# Designing a minibinder for an acidic patch on arsenate reductase

This site on arsenate reductase from Stagnihabitans tardus is crowded with carboxylates, interspersed with an arginine and a few nonpolar side chains. Charged groups are costly to strip of water, so a binder has to cover this mixed surface while repaying that cost.

Target sequence: MTILGLSTCDTTKLALKTLTQKGIEARLRDIRAEPLSDQEIDRIVMEFGDRAVNKQSTTYRSFSAFLRESEPEAQIKAQAAVMKRPVITDGTTWTLGWTPETEARWS

Starting minibinder, 93 residues: NKEVEELKEKLKRNKEKIKEAVKRGEKKLYRYRLSVRIRPSDSREKEQAIREARRFAEELKRELPGKTVTVTEYEDMVVIRVNGQMVVGVRLN

The two are predicted to dock like this:
Amino acid sequence: MTILGLSTCDTTKLALKTLTQKGIEARLRDIRAEPLSDQEIDRIVMEFGDRAVNKQSTTYRSFSAFLRESEPEAQIKAQAAVMKRPVITDGTTWTLGWTPETEARWS
Amino acid sequence: NKEVEELKEKLKRNKEKIKEAVKRGEKKLYRYRLSVRIRPSDSREKEQAIREARRFAEELKRELPGKTVTVTEYEDMVVIRVNGQMVVGVRLN
Repeated sequence: MTILGLSTCDTTKLALKTLTQKGIEARLRDIRAEPLSDQEIDRIVMEFGDRAVNKQSTTYRSFSAFLRESEPEAQIKAQAAVMKRPVITDGTTWTLGWTPETEARWS
Repeated sequence: NKEVEELKEKLKRNKEKIKEAVKRGEKKLYRYRLSVRIRPSDSREKEQAIREARRFAEELKRELPGKTVTVTEYEDMVVIRVNGQMVVGVRLN
């Protein structure tokens, strides 16, 4: 099981801490250090669409008008920090965010 | 084979939505993205699903003159784009 996010992100760290404390093997993958591949970005957009992009973030607000009108894949590729975090996967199941439902799914 | 027939029907509906959007002058074609999962029982069904995705892309090329249509085939996923925008994603596992 892989937790895709940023090592400095509180929610991503909470997800890792919670799953580890339950004895569940999970690896945090920092997507600035290990960037998402084109395939992974395409898969995330297939699963979540526009919901994968945090339009409330300062990263999103700093985009040019051209980039703000671009598709989600282009936005995430341009600035990984714009993607909502964490994204958790075992290769088959993919979830977005850290909620009671997400925790139950991975526990 | 039932899933492949459902894929064909979903692709036909999606094509009509994309064509209507283009006629209306819409720029954000990714809003009509179709995401579908096929769980082929064998390699034959997997190849059949890939062929249907490729056929759909060829139809789009013919029916949307002036648009660029591309197909990206991953090991277990096929993505079809119009003017760089994902309009179909087919998962094969």

The binder lays its strands across the helical stretch of the target from D38 to F48, and also reaches the target's E71, E73 and T92. All structures and binding outcomes here are predictions, untested by experiment. Each mutant is built on the best design so far and compared with it, and substitutions always refer to the binder.

## K12R/S35V

K12, in the binder's first helix, makes no lasting target contact, while S35, in the first strand, hydrogen-bonds to the backbone of target M46. I'd call K12R/S35V neutral for predicted binding, and it is not kept. V35 rests against M46, and binder D76 gains a salt bridge to target R43, but binder R33 leaves target V45. The gains and losses may cancel.

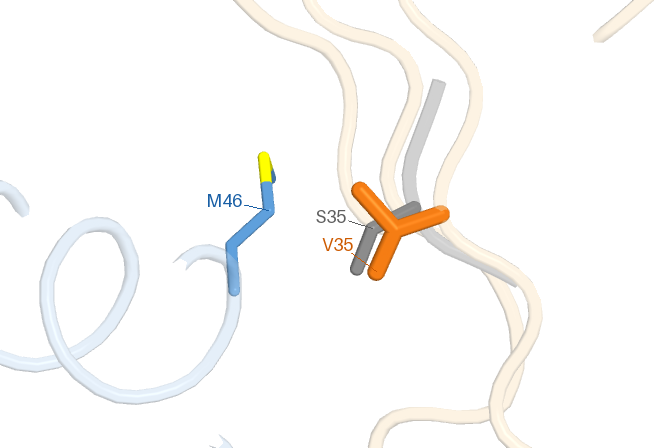
S35V beside target M46, with the old side chain gray, the new one orange and the target's residues blue. The close-ups each come from a single predicted structure, whose polar contacts are dashed; a bond that most other predictions lack is treated as absent in the text.

## S35V/E75D

The same replacement of S35, which bonds to target M46, now comes with a shortening of E75, a loop residue with no steady contact. All told, the S35V/E75D mutant is predicted to bind more strongly, and it becomes the best design so far.

V35 again lies against M46, and D75 grazes target Q39. Binder D76 pairs with target R43, and binder R81 adds a salt bridge to target E73. The contrast with K12R/S35V suggests that the shorter acid helps settle its loop, though neither substitution is tested alone.

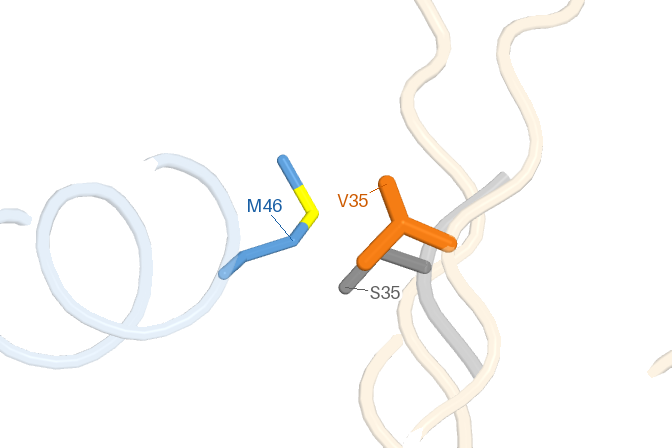
S35V in the S35V/E75D mutant, with target M46.

## Y30L/R81W

Loop residue Y30 leans on target E71 and P72, and R81, in the third strand, forms salt bridges with target D42 and E73. The predicted outcome of Y30L/R81W is a large loss of binding. The mutant has no reliable placement on the target. Tryptophan cannot balance the acids' charge, which is a plausible cause, but Y30L may contribute.

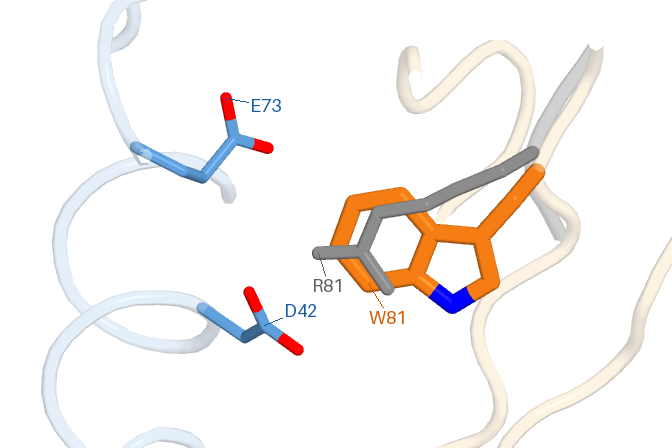
R81W laid onto the earlier design's pose, with target D42 and E73.

## V90N/N93D

V90, in the fourth strand, brushes target M46, and the terminal N93 hydrogen-bonds to target R43 and the backbone of target G91. With V90N/N93D, predicted binding weakens. D93 forms a salt bridge with R43 but gives up the G91 bond, while N90 stays at the fringe of M46. The new ion pair may not repay the lost bond and the removal of a strand-favoring valine.

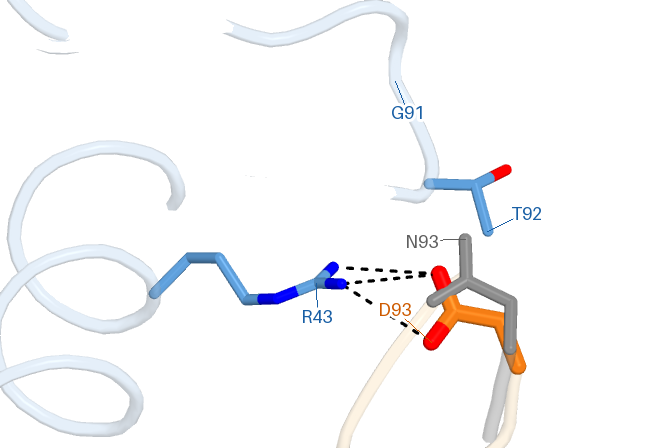
N93D with target R43, G91 and T92.

## Y74K/R81M

Y74, in the second strand, lies across target Q39 and D42 and hydrogen-bonds to the latter. R81 pairs with target D42 and E73. Modelled binding with Y74K/R81M worsens sharply. No trustworthy bound arrangement emerges. Both substitutions alter partners of D42, and a lysine at 74 apparently cannot make up for what is removed.

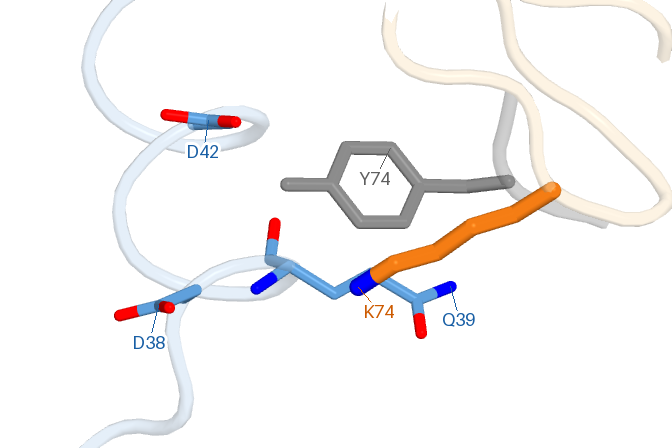
Y74K laid onto the earlier design's pose, with target D38, Q39 and D42.

## D76Y/M86H

Loop residue D76 hydrogen-bonds to target Q39 and pairs with target R43, while M86, in the fourth strand, covers target D42 and M46. Here is the call for D76Y/M86H: predicted binding is down.

Y76 finds no steady partner. H86 bonds to target E73 and makes a backbone hydrogen bond with target E71, while binder R81 loses its bridge to E73. The lost ion pairs and the lost methionine packing could both matter.

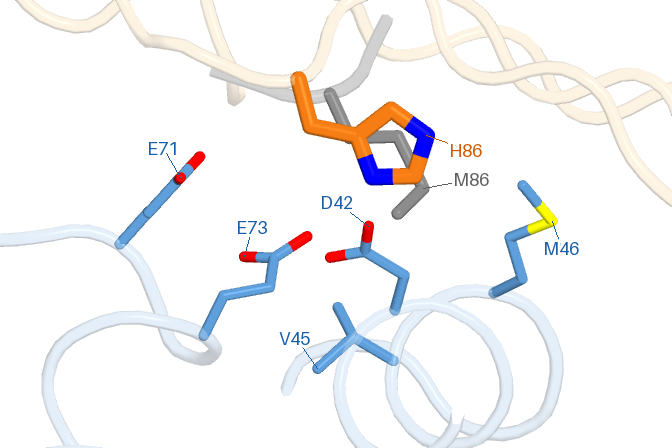
M86H with target D42, V45, M46, E71 and E73.

## E3A/I38V

Neither E3, in the first helix, nor I38, in the first strand, is in steady contact with the target. I'd call E3A/I38V a winner for predicted binding, and both substitutions are carried forward.

The new residues also stay off the interface. Binder R33 gains a hydrogen bond to the backbone of target M46 and binder Q85 settles against target E71, while binder K28 and Y30 lose contacts. These shifts do not clearly explain the gain, which may arise within the binder's own fold.

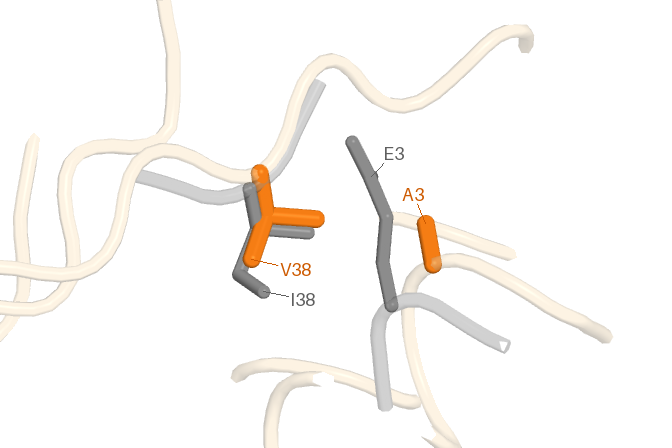
E3A and I38V, with no target residue near enough to draw.

## D75N/R81Q

D75 skims target Q39, and R81 spans target D42 and E73. All told, the D75N/R81Q mutant is predicted to bind far more weakly. N75 keeps the light contact with Q39, but Q81 only grazes E73 and the salt bridges are gone. A neutral amide seems a poor replacement for a cation between these acids.

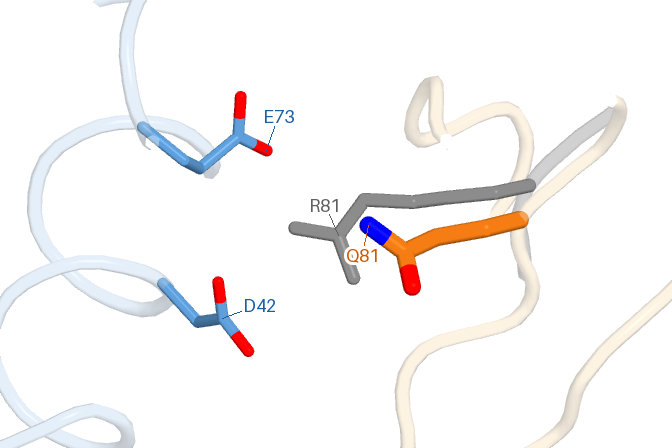
R81Q with target D42 and E73.

## R33M/R81E

Loop residue R33 hydrogen-bonds to the backbone of target M46, and R81 balances target D42 and E73. The computed outcome of R33M/R81E is a severe loss of binding. The binder cannot be placed with confidence. Repulsion between E81 and the target's carboxylates is a likely reason, possibly compounded by the loss of arginine at 33.

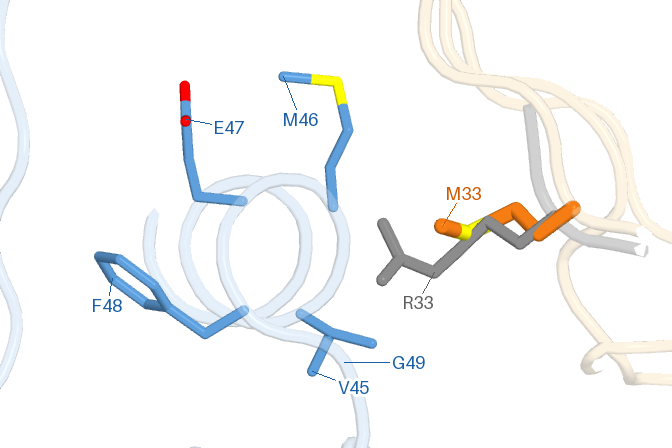
R33M laid onto the earlier design's pose, with target V45 through G49.

## R33K/Y74Q

R33 bonds to the backbone of target M46, while Y74 covers target Q39 and D42 and bonds to D42. With R33K/Y74Q, predicted binding weakens greatly.

K33 pairs with target E73 instead. Q74 engages Q39 but no longer D42, and binder D76 loses its hold on target Q39 and R43. The tyrosine ring may brace this whole region, although its effect cannot be separated from that of R33K.

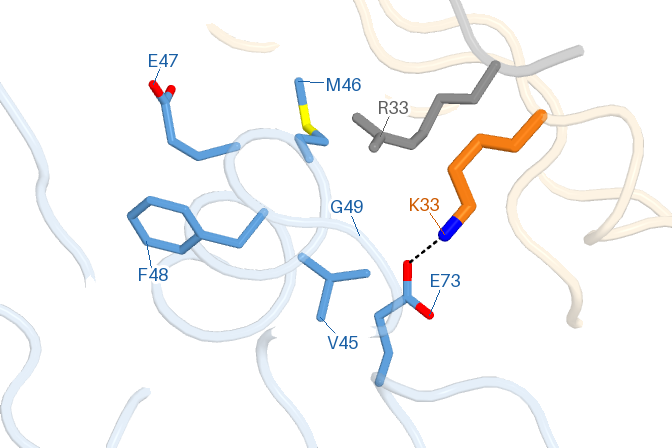
R33K with target V45 through G49 and E73.

## R37I/T72I

R37, in the first strand, just reaches target T92, and T72, in the second, just reaches target D42. Predicted binding with R37I/T72I holds, and the best design so far is unchanged. I37 has no steady contact, and I72 remains marginal to D42. Both positions seem peripheral enough to accept isoleucine, which suits a strand.

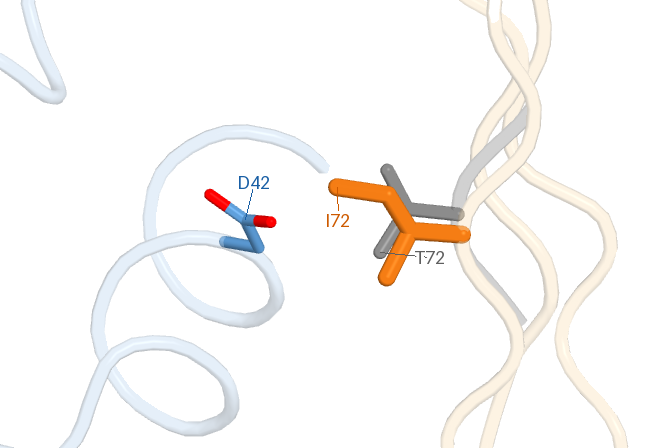
T72I with target D42.

## R81I/G84E

R81 is paired with target D42 and E73, and loop residue G84 sits at the edge of target E71. Here is the call for R81I/G84E: predicted binding is far down. The model yields no dependable complex. Removing a cation and adding an acid probably both work against this negative surface, and the loop may also need glycine's flexibility.

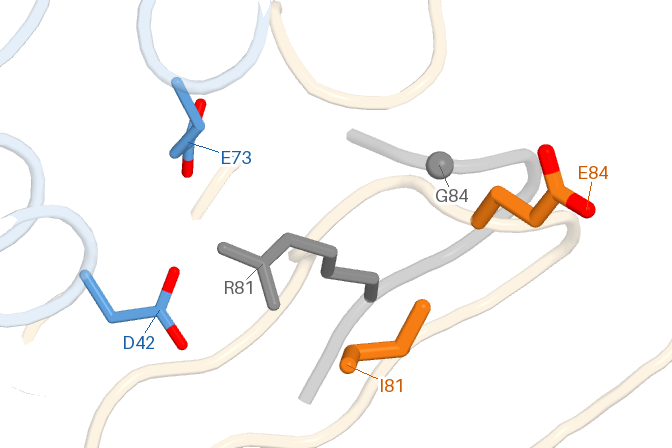
R81I and G84E laid onto the earlier design's pose, with target D42 and E73.

## R37K/Q85E

R37 makes glancing contact with target T92, and Q85, in the fourth strand, rests on target E71. I'd call R37K/Q85E a loser for predicted binding. K37 has no lasting contact, and E85 keeps only a faint one with E71. Since position 37 tolerates isoleucine in R37I/T72I, repulsion between the glutamates is the likelier cause.

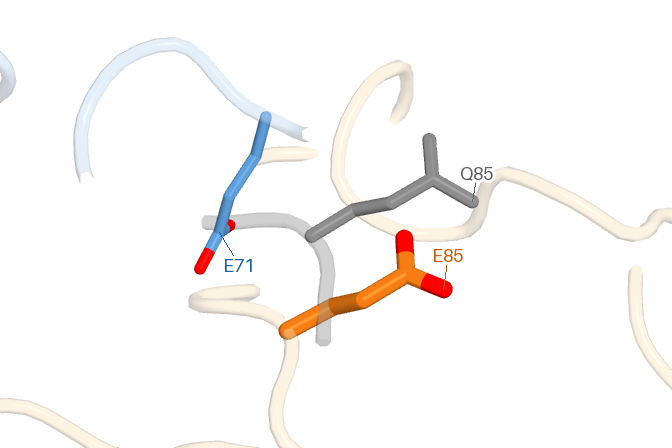
Q85E with target E71.

## V35S/D75E

This mutant restores the starting residues at V35, which lies against target M46, and D75, which grazes target Q39. All told, the V35S/D75E mutant is expected to bind more weakly.

S35 still touches M46 and regains its bond to that backbone. E75 has no steady contact, however, and binder D76 releases target Q39 and R43. This supports the value of V35 and D75 together, perhaps through their positioning of D76.

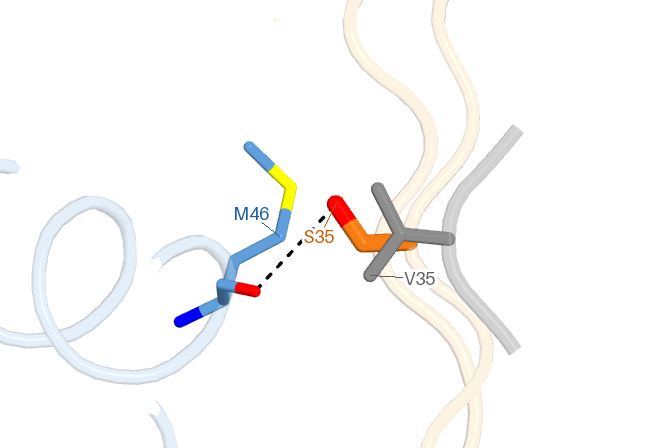
V35S with target M46.

## R13E/R81K

R13, in the first helix, has no regular target partner, whereas R81 bridges to target D42 and E73. The predicted outcome of R13E/R81K is no real change in binding, and the mutant is not kept.

K81 preserves the salt bridges to D42 and E73. Mutants with tryptophan, methionine, glutamine, glutamate or isoleucine here all fare much worse. Each carries a second substitution, but together they suggest that positive charge is what matters at 81.

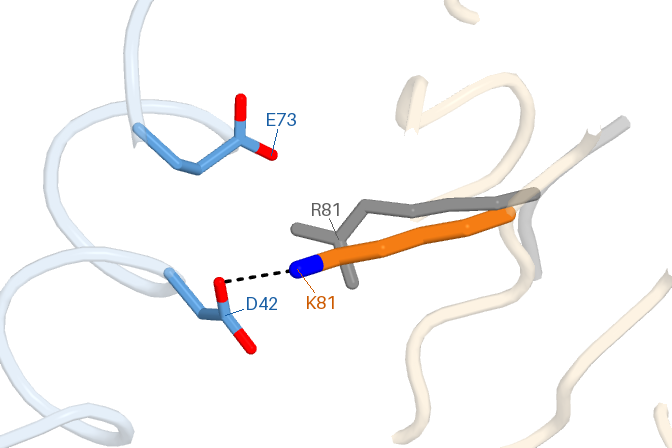
R81K with target D42 and E73.

## R33L/M77R

R33 bonds to the backbone of target M46, and M77, in the third strand, nestles among target Q39, D42, R43 and M46. With R33L/M77R, modelled binding weakens substantially.

The binder docks differently, with L33 against target R43 and R77 touching M46 and bonding to the backbones of target M46 and E47. Arginine probably fits poorly in the methionine's close-packed place beside R43, though R33L may share the blame.

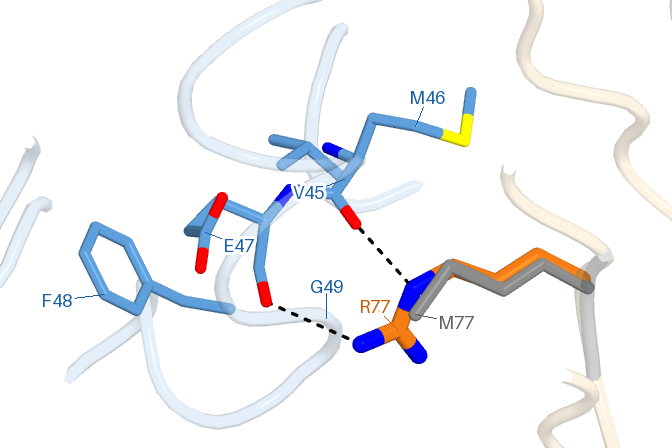
M77R with target V45 through G49, the old binder laid onto the new pose.

## R37G/G89W

R37 lightly contacts target T92, and G89, in the fourth strand, scarcely meets target M46. Predicted binding with R37G/G89W worsens markedly. W89 presses against M46, but binder R33 loses its bond there, binder M86 leaves target V45, and binder Q85 leaves target E71. The bulky ring may crowd its neighbors, and glycine at 37 may loosen the first strand.

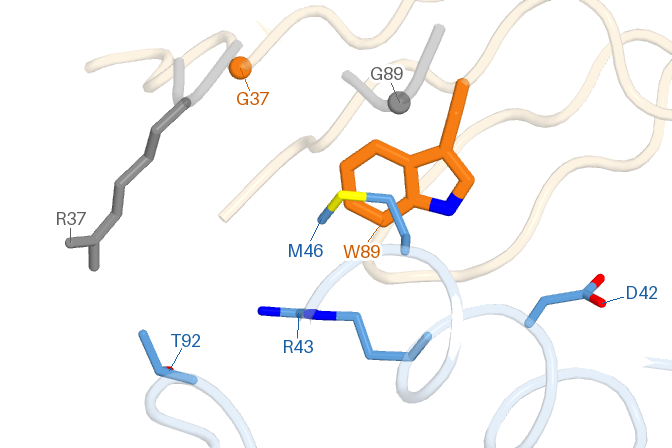
G89W and R37G with target D42, R43, M46 and T92.

## The final design: E3A/S35V/I38V/E75D

The best design overall combines S35V/E75D with E3A/I38V. It is predicted to bind far better than the start, and its interface is modelled with confidence.

Final sequence: NKAVEELKEKLKRNKEKIKEAVKRGEKKLYRYRLVVRVRPSDSREKEQAIREARRFAEELKRELPGKTVTVTEYDDMVVIRVNGQMVVGVRLN

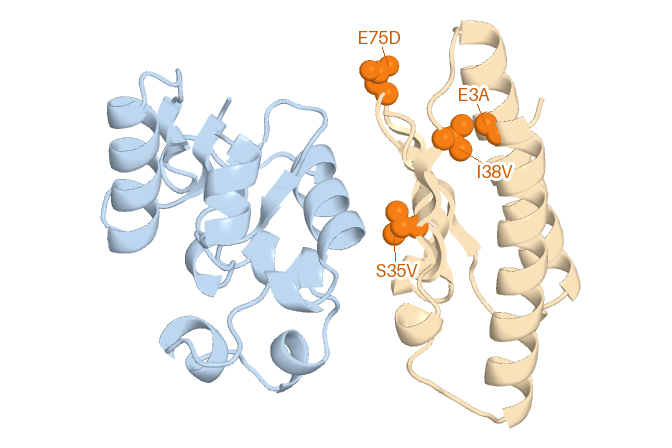
The final complex, with the target pale blue, the binder pale orange and the side chains that differ from the start as orange spheres.

## What this target wants

The predictions favor nonpolar packing around target M46, bordered by matched charges and hydrogen bonds. Binder V35, M77 and M86 supply the packing. The clearest preference is for arginine or lysine at binder position 81, reaching target D42 and E73.

The other preferences rest on fewer mutants, all with paired substitutions. They point to a tyrosine at 74 that both covers and hydrogen-bonds to target D42, and to aspartates at 75 and 76, the latter engaging target Q39 and R43. At the rim, binder R33, R91 and N93 donate hydrogen bonds to the target's backbone, R91 also pairs with target E47, and the neutral Q85 lies against target E71. Positions off the interface are worth varying too.

Above all, the predictions argue against a neutral or acidic residue at 81. More tentatively, they disfavor acids at 84 and 85 beside target E71, charged or polar replacements for M77 and M86, and a bulky side chain at 89.